# Reading a binding site one side chain at a time

An arginine on a strand of the target makes a useful landmark: long, positively charged, and open to a partner of opposite charge. It belongs to UPF0311 protein N136_03901 from Actinomycetes, and the binder facing it is a minibinder of 92 residues. The structures are computed, and so are the effects: each is a prediction model's judgement of the interface, with no experiment behind it.

Target sequence: MVTGLLEPHLEFAFELRVEVGEPVRIGGEGGEDRNFTPITGGVVEGPRLRGRVVPGGGDWWITRGETTFLDARYLLEADDGATIDIVNRGYFWLADPGYAAAFEAREHIPEEALYYRTAPVFSTAAPEHAWLGRHQFVGMARPGPDRVDIRVFVLS

Starting binder sequence: SKKEERKFVRKVKVEILRQVIEKVKSGELKTPEEVRDFVVKELEKNGLKVKKAKLHVTDEAFRIDGLVKNPNFGDDEQYISLNLSPLLKYLN

Co-folded model of the target and the binder:
């Protein structure tokens, strides 16, 4: 532990419940395979932000070996009507490869069997939400049948 | 419909993955080529006519791309892709 320096602190801010459609395979050669997943809606719920996920964005994700590189872009609409832009990049890999069939089946997978973490970046012109554009964030994601649930933590 | 076809393909992929995981861990399937051949056999057992199966193997990646026809959903060709990279550590 480093004496005299600030320790990082993460506070739960809100959860994104991101509804997704059927992936479209773009493809690739060798050790890389590229895909697109449309984002079809969803809910934002939590103490620091409430609203909805605006349909029309998506995730351009790439697999390289065991690792998936996430690159999502979409909009949120807060309950007050404000528009918030999000770019959410991160990493996904199965920490336990025995869950590969369950993952394909969209069955429940324990969170500890996954590495599924992101670093979302937000932008907005709305003064009530300006704090989103000047903080760092970490996302803790969980896959579901037709939804990805992401707990968003702010580095305070 | 396209939705019904996707559900069928997912079901087939899940069954194949479960069997591949079991057989690779047990040593019944030892090489990427043996796994590819098993996958082709199981796809055909499930009514998919396999036109070709491409094996992608590197030090870090193992994927099988199958070009198949499904007569129950028309005669169009479609790709099925299985990422088996997590199983590389069990193979020769």
């Amino acid at each position: 532990m480093v004496t005299g320096l600030l320790e990082p602190h993460l506070e739960f801010a809100f959860e994104l419940r991101v509804e997704v459609g059927e992936p479209v395979r773009i493809g690739g050669e060798g050790g890389e395979d590229r895909n697109f997943t449309p984002i079809t809606g969803g809910v934002v719920e939590g103490p620091r932000l409430r609203g909805r996920v605006v349909p029309g964005g998506g995730d351009w994700w790439i697999t390289r070996g065991e690792t998936t590189f996430l690159d999502a872009r979409y909009l949120l609409e807060a309950d007050d009507g404000a528009t918030i832009d999000i770019v959410n990049r991160g990493y996904f890999w199965l920490a336990d490869p025995g869950y590969a069939a369950a993952f394909e089946a969209r069955e429940h997978i324990p969170e500890e069997a996954l590495y599924y973490r992101t670093a979302p970046v937000f932008s907005t012109a709305a003064p009530e939400h300006a704090w989103l554009g000047r903080h760092q964030f970490v996302g803790m994601a969980r896959p579901g049948p037709d939804r990805v649930d992401i707990r968003v933590f702010v580095l305070s | 419909s396209k939705k019904e076809e996707r559900k069928f393909v997912r079901k087939v992929k899940v069954e194949i993955l479960r069997q591949v995981i079991e057989k690779v861990k047990s040593g019944e399937l030892k090489t990427p080529e043996e796994v590819r051949d098993f996958v082709v056999k199981e796809l055909e057992k499930n009514g998919l006519k396999v036109k070709k199966a491409k094996l992608h193997v590197t030090d870090e990646a193992f994927r099988i791309d199958g070009l198949v026809k499904n007569p129950n959903f028309g005669d169009d060709e479609q790709y099925i892709s299985l990422n088996l990279s997590p199983l590389l550590k069990y193979l020769n």

The landmark is the target's R25, which the binder's D65 meets with a salt bridge. Nearby, binder residues N83, S85 and P86 sit around the target's G65, E66 and P97. On the other side of the site, the binder's first helix (R6, R10, K13, V14, L17) runs along the target's E22 and its helical stretch A101, E104 and A105. Each round changes one or two binder residues and compares the result with the working design, the best so far.

## S81Y + P86F

What happens when two small side chains become aromatic? In the starting binder, S81 on the third strand rests against the target's R25, and P86, at the start of the last helix, touches E66 and P97.

The pair is predicted to boost binding, and it becomes the working design. Y81 now lies against D33, while F86 keeps E66 and P97 and adds A100. The larger aromatic surfaces probably help, though the round cannot say which one matters more.

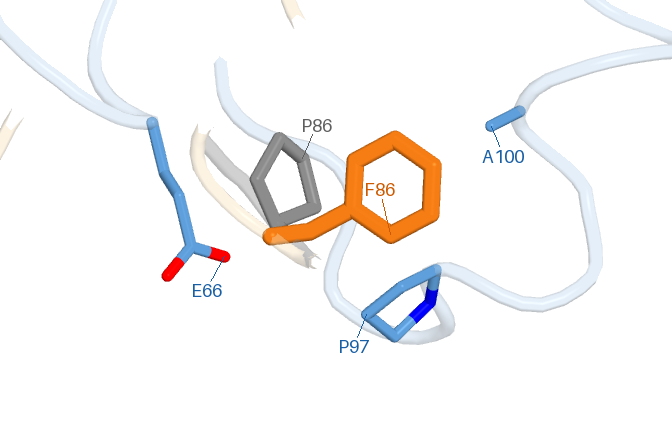
Close-up of P86F with the target's E66, P97 and A100; the old side chain is gray, the new one orange and the target's residues blue. Each close-up shows one of several predicted models, with close polar atoms joined by dashes; the description keeps to bonds found in a majority of the models.

## T58D + R63S

Can a residue with many contacts be given up? R63 on the binder's second strand hydrogen-bonds to the backbone of the target's G28, G30 and E32 and rests on D33, but it also sits close to R25, another positive charge. T58, in a loop, only grazes G30 and G31.

This version is predicted to bind more tightly, and both changes are carried forward. S63 makes no steady contact, and D58 still only grazes G30, while H56 next door settles on G31. Relief from the repulsion between R63 and R25 is a plausible reason, but the two changes are not separated.

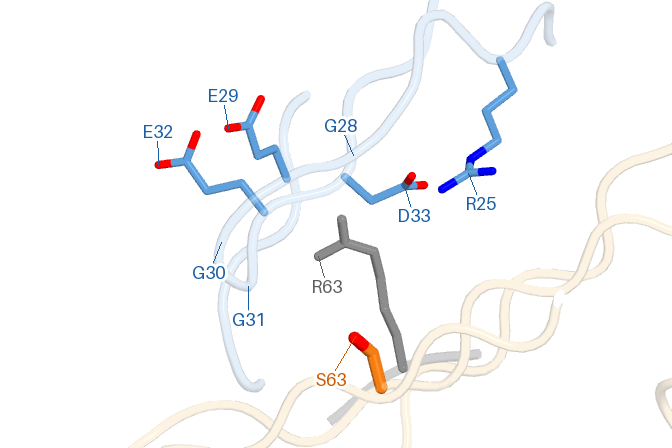
Close-up of R63S with the target's R25, G28, E29, G30, G31, E32 and D33.

## S85N

S85 is a small polar residue against the target's G65. Would a slightly larger polar one do as well?

The change is predicted to diminish binding severely, so the working design stays. The model no longer places the binder with confidence, so there are no new contacts to interpret. Asparagine's extra size may be unwelcome here.

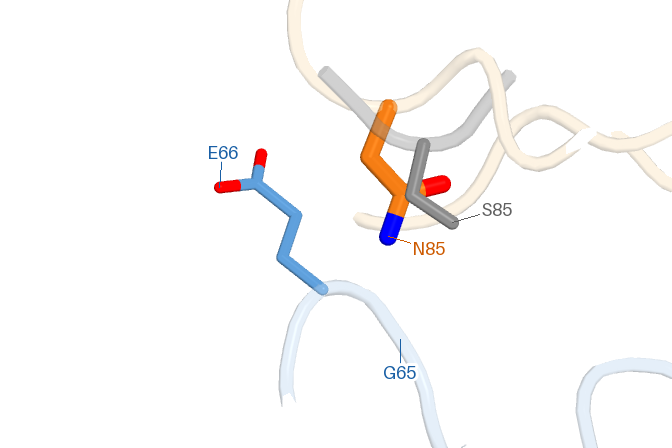
Close-up of S85N with the target's G65 and E66.

## S85R

What if the same serine becomes a long, positive arginine, within reach of the target's negative E66?

Binding is again predicted to be far weaker, and the change is dropped. Yet R85 does gain a salt bridge with E66 and a hydrogen bond to the backbone of G65. The whole pose shifts, however: K13 trades its salt bridge with E104 for one with E22, and V14 loses E104. The bulk of arginine probably costs more than its new charge pairing returns.

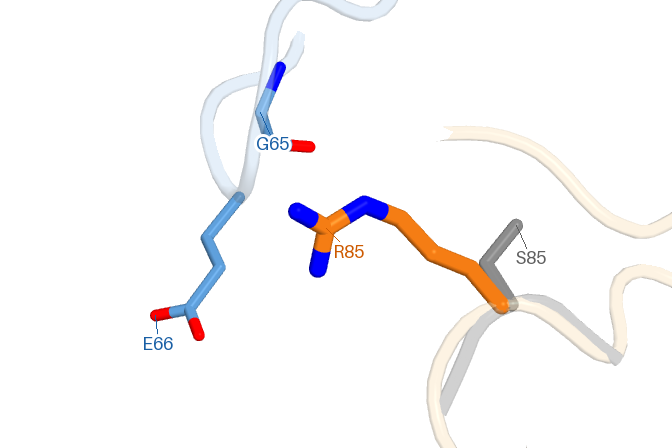
Close-up of S85R with the target's G65 and E66, the old binder laid onto the new pose.

## V14L

V14 sits in the first helix against the target's E104 and A105. Is there room for one more carbon?

Apparently not: the leucine version is predicted to bind much more weakly, and the valine remains. The model finds no reliable placement for the variant, so the contacts cannot show why. A tight fit around V14 is one possibility.

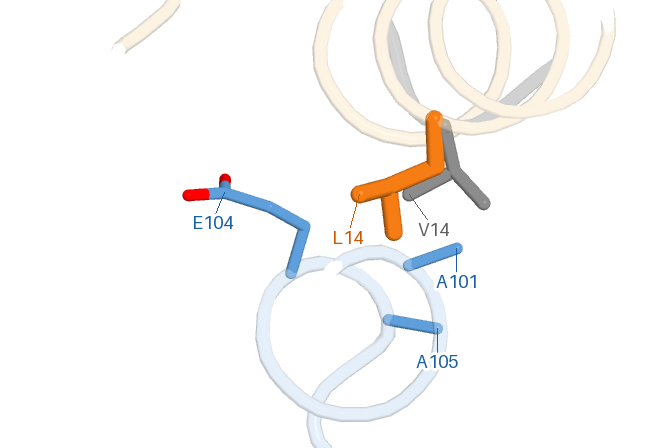
Close-up of V14L with the target's A101, E104 and A105, the variant laid onto the earlier design's pose.

## L17I + F86L

Do greasy residues substitute freely for one another? L17 touches the target's A101 and E104 from the first helix, and F86 covers E66, P97 and A100.

The pair is predicted to diminish binding, and the working design is unchanged. I17 keeps only E104 and L86 only P97. Elsewhere, R18 loses its salt bridge with E107. Less surface at position 86 may contribute, but the two changes share the result.

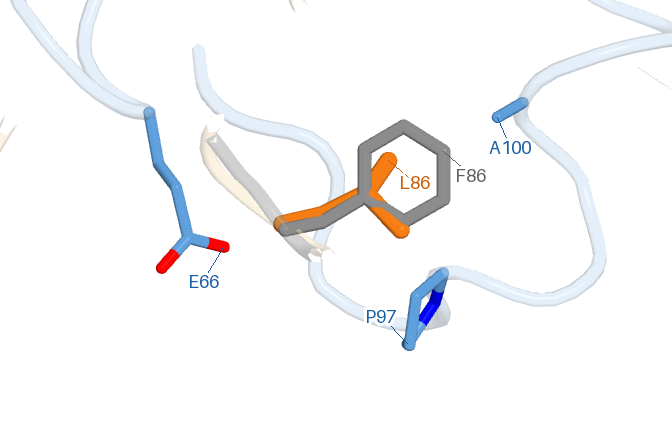
Close-up of F86L with the target's E66, P97 and A100.

## D65N + F86I

How much does the charge on D65 matter, if its replacement has nearly the same shape? D65 holds the salt bridge to the target's R25. In the same round, F86 becomes the smaller, branched isoleucine.

This version is predicted to bind more weakly and is set aside. N65 still hydrogen-bonds to R25, but without the opposite charge, and I86 loses A100. The missing charge is a reasonable suspect, though the change at 86 could be equally to blame.

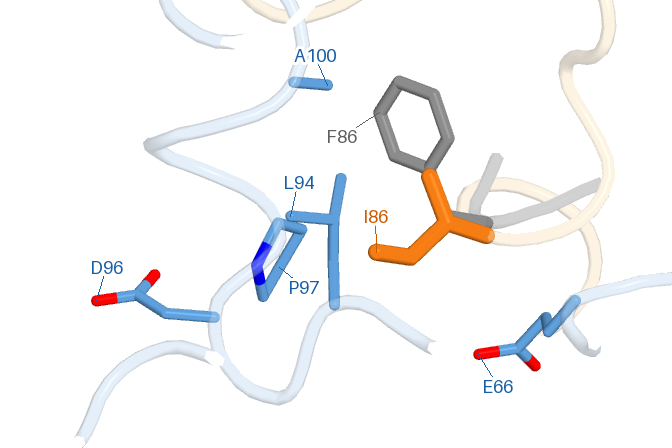
Close-up of F86I with the target's E66, L94, D96, P97 and A100.

## K13L + D65G

Here two charged residues go at once. K13, in the first helix, pairs with the target's E104, and D65 pairs with R25. Can the interface spare both?

Binding is predicted to diminish, and both charges stay in the working design. Neither L13 nor G65 makes a steady contact, and Y81 also drops away from R25. Losing two opposite-charge pairings probably explains much of this, in unknown shares.

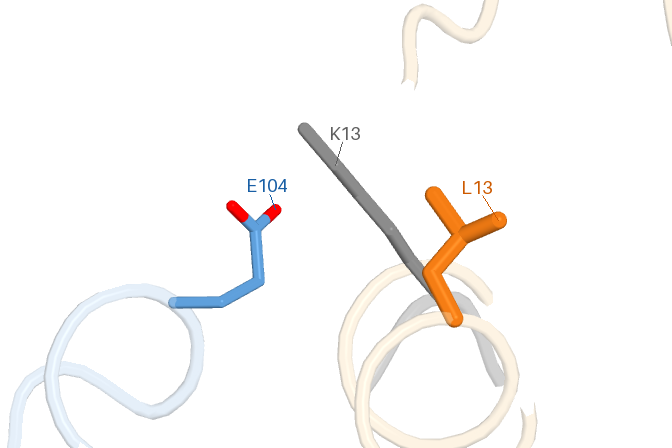
Close-up of K13L with the target's E104.

## Y81H

By now Y81 rests on both R25 and D33 of the target. Would histidine, a smaller ring, hold the same place?

It is predicted to bind about as well as the tyrosine, which gives no reason to replace the working design. H81 keeps both neighbors and adds a hydrogen bond to R25, while Y79 loses its own contact with R25. Keeping the same two neighbors may be what matters.

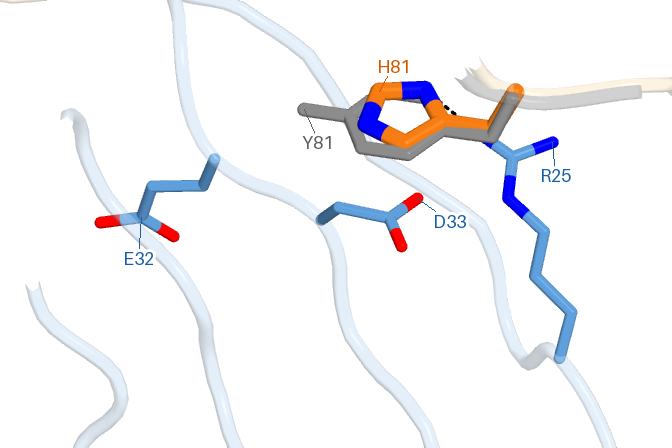
Close-up of Y81H with the target's R25, E32 and D33.

## R6I + R10W

The first helix carries two arginines that both form salt bridges with the target's E22, and R10 also lies against R106, a like charge. What if they become isoleucine and tryptophan?

The result is predicted to bind far more weakly, so both arginines remain. No trustworthy pose emerges. Removing two positive charges that face E22 is the likeliest cause, but the pair was changed together.

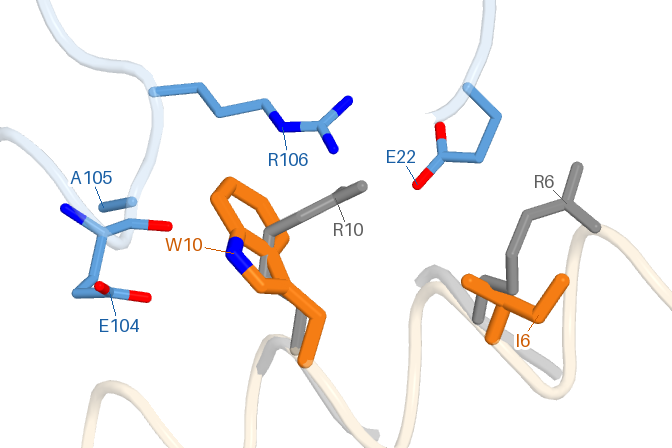
Close-up of R6I and R10W with the target's E22, E104, A105 and R106, the variant laid onto the earlier design's pose.

## G66V

G66 lies on the binder's second strand, beside D65, and makes no steady contact with the target. Can a change there matter at all?

It can: this single change is predicted to boost binding, and V66 joins the working design. Like the glycine, it touches nothing on the target, and Y79 even loses R25, so the contacts do not explain the gain. Valine generally suits strands better than flexible glycine, so a steadier binder is a fair guess.

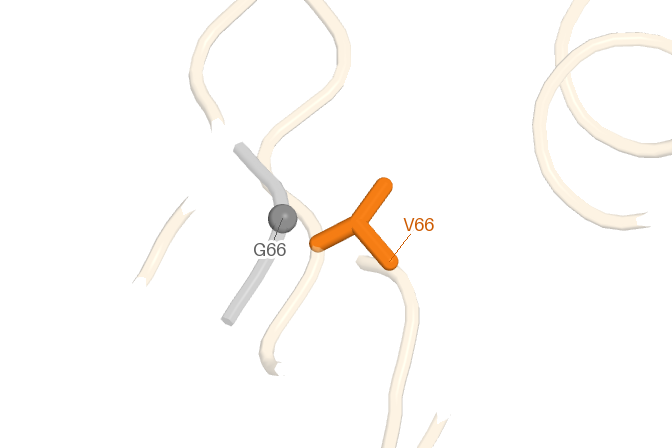
Close-up of G66V, where no target residue is close enough to be drawn.

## D58Y + F86Y

In the working design, D58 now forms a salt bridge with the target's R64. What if it becomes tyrosine, while F86 gains a hydroxyl by the same substitution?

The pair is predicted to bind more weakly, and neither change is kept. Y86 retains all three of phenylalanine's neighbors, but Y58 swaps R64 for G30, and H56 loses G30 and G31. The lost charge pairing may count most, though the added hydroxyl at 86 is not cleared.

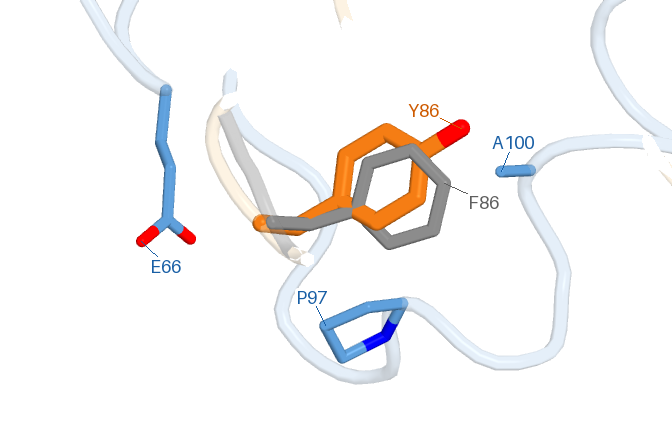
Close-up of F86Y with the target's E66, P97 and A100.

## D58T + F86E

Now position 58 becomes a neutral threonine, and the aromatic F86 becomes a negative glutamate next to the target's E66. Does the site accept it?

Binding is predicted to drop sharply, and the working design stands. T58 makes no steady contact, and E86 loses A100 while still lying against E66 and P97. Two negative charges side by side probably hurt, on top of whatever the loss of D58 costs.

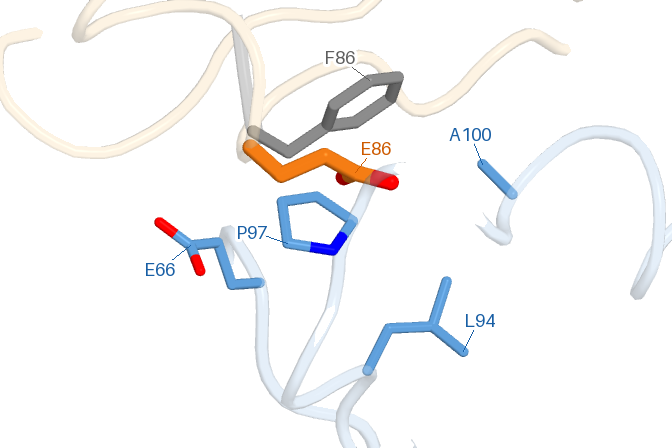
Close-up of F86E with the target's E66, L94, P97 and A100.

## R18E + Y81M

R18, in the first helix, touches the target's A101 and forms a salt bridge with E107. What happens if its charge is reversed, while Y81 becomes a flexible methionine?

Little changes: binding is predicted to be about the same, and the working design is kept. E18 gives up the salt bridge and only brushes A101, while M81 still covers R25 and D33. The salt bridge of R18 may therefore contribute little, unless the two changes offset each other.

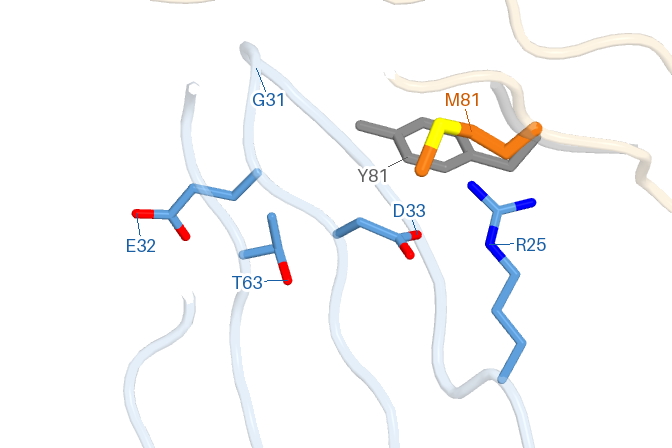
Close-up of Y81M with the target's R25, G31, E32, D33 and T63.

## K13F + D65E

Glutamate keeps the negative charge of D65 on a longer arm, while phenylalanine removes the positive charge of K13. Which feature will show?

The combination is predicted to bind much more weakly and goes no further. E65 still forms the salt bridge with R25, but F13 makes no steady contact, and the pairing with E104 is gone. That loss is the more visible one, though the longer side chain at 65 may also cost something.

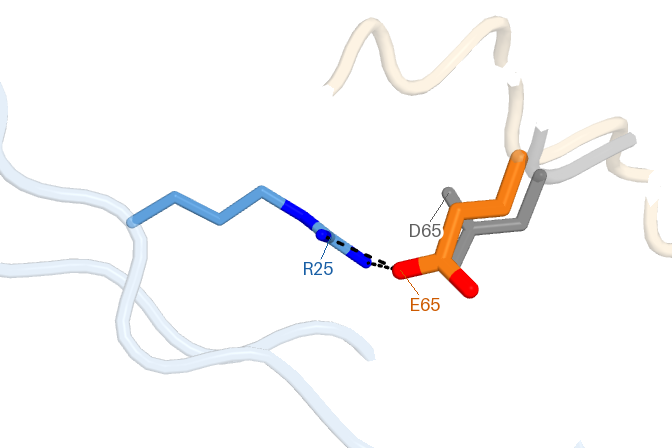
Close-up of D65E with the target's R25.

## V14P + D58L

Can proline stand in for valine in the middle of a helix, while D58 turns into a greasy leucine?

This pair is predicted to diminish binding greatly, and the working design is untouched. P14 keeps E104 and A105, but L58 loses R64, and R18 loses both A101 and E107. Proline commonly disrupts helices, which may account for much of the damage, with the loss at 58 alongside it.

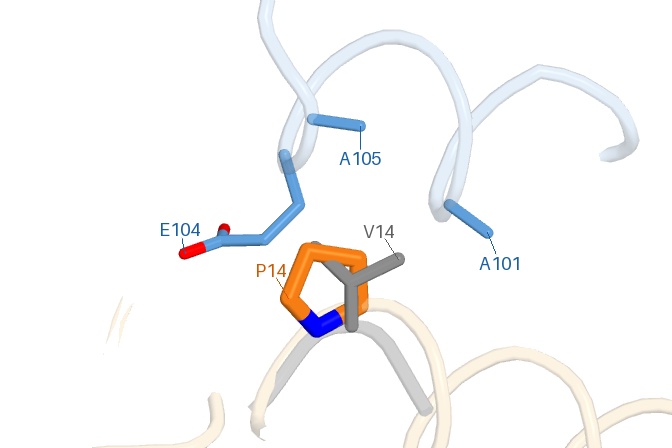
Close-up of V14P with the target's A101, E104 and A105.

## L17Q + D65K

What if L17, lying against A101 and E104, becomes polar, and D65 becomes a positive lysine facing the target's positive R25?

The version is predicted to bind far more weakly and is dropped. No dependable pose remains to examine. Repulsion between K65 and R25 is a likely contributor, but the role of Q17 stays open.

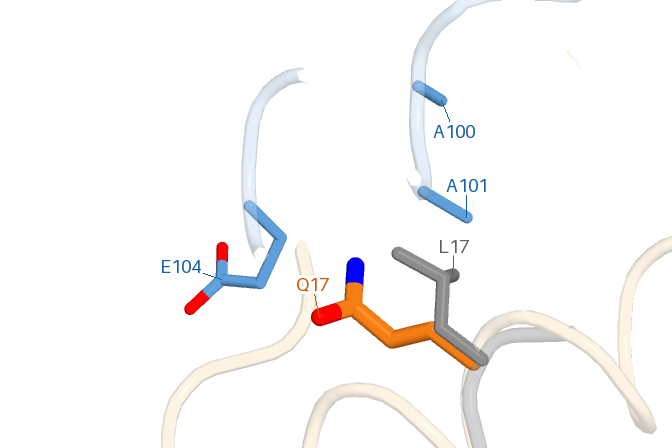
Close-up of L17Q with the target's A100, A101 and E104, the variant laid onto the earlier design's pose.

## S85V

Back to S85, which now touches both G65 and E66. Would a compact, greasy valine fit where serine sits?

The change is predicted to diminish binding, and serine stays. V85 keeps both neighbors, but F86 loses E66 and A61 loses G31. Valine's added bulk, or its lack of polarity, may disturb the surroundings.

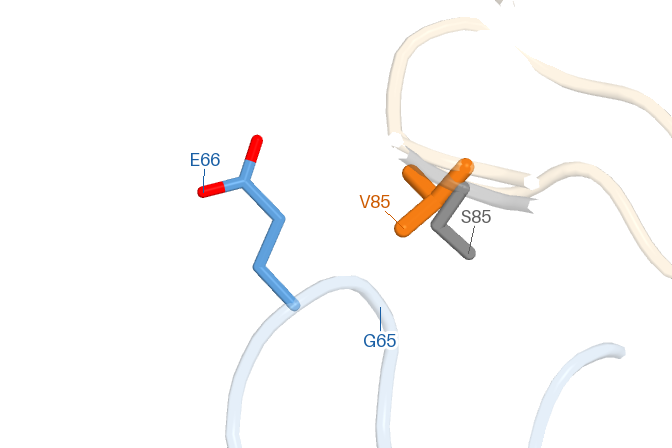
Close-up of S85V with the target's G65 and E66.

## The design that remains

The best design overall is the one reached with G66V, carrying S81Y, P86F, T58D, R63S and G66V. It is predicted to bind far more tightly than the starting binder.

Final binder sequence: SKKEERKFVRKVKVEILRQVIEKVKSGELKTPEEVRDFVVKELEKNGLKVKKAKLHVDDEAFSIDVLVKNPNFGDDEQYIYLNLSFLLKYLN

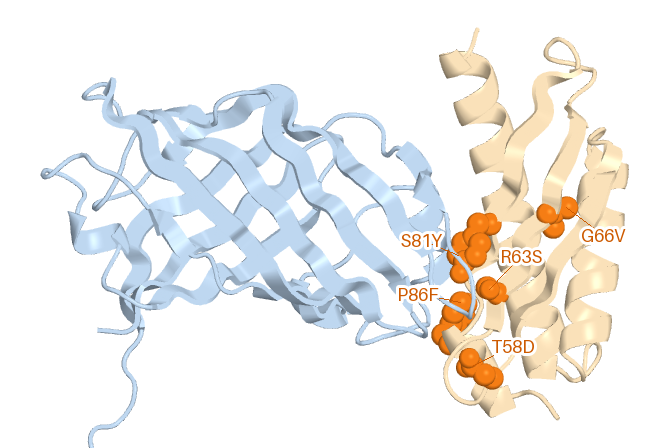
The whole final complex, with the target pale blue, the binder pale orange and the side chains that differ from the start shown as orange spheres.

## What this target wants from a binder

The predictions favor a first helix that matches charge with charge. Positive residues at 6 and 10 suit the target's E22, and a lysine at 13 suits E104, although none of these was tested alone. Between them, V14 looks demanding: leucine alone fares far worse, and proline does too in a pair. Leucine at 17 is the safest choice, since both replacements fell in combinations.

Around R25, the predictions favor a negative residue at 65 and no positive one at 63 or 65. Aspartate is the best choice seen at 65, though every alternative came with a second change. Aspartate at 58, facing R64, carries the same caveat. Position 81 is more forgiving: tyrosine and histidine look equivalent, and methionine holds up in a pair.

Near G65 and E66, keep the serine at 85, where asparagine, arginine and valine each lose ground on their own. Keep a phenylalanine at 86 to cover E66, P97 and A100; smaller, hydroxylated or negative replacements all fall behind, always with a partner change. Finally, look beyond direct contacts: V66 touches nothing on the target, yet its predicted benefit is among the clearest here, because it was changed alone.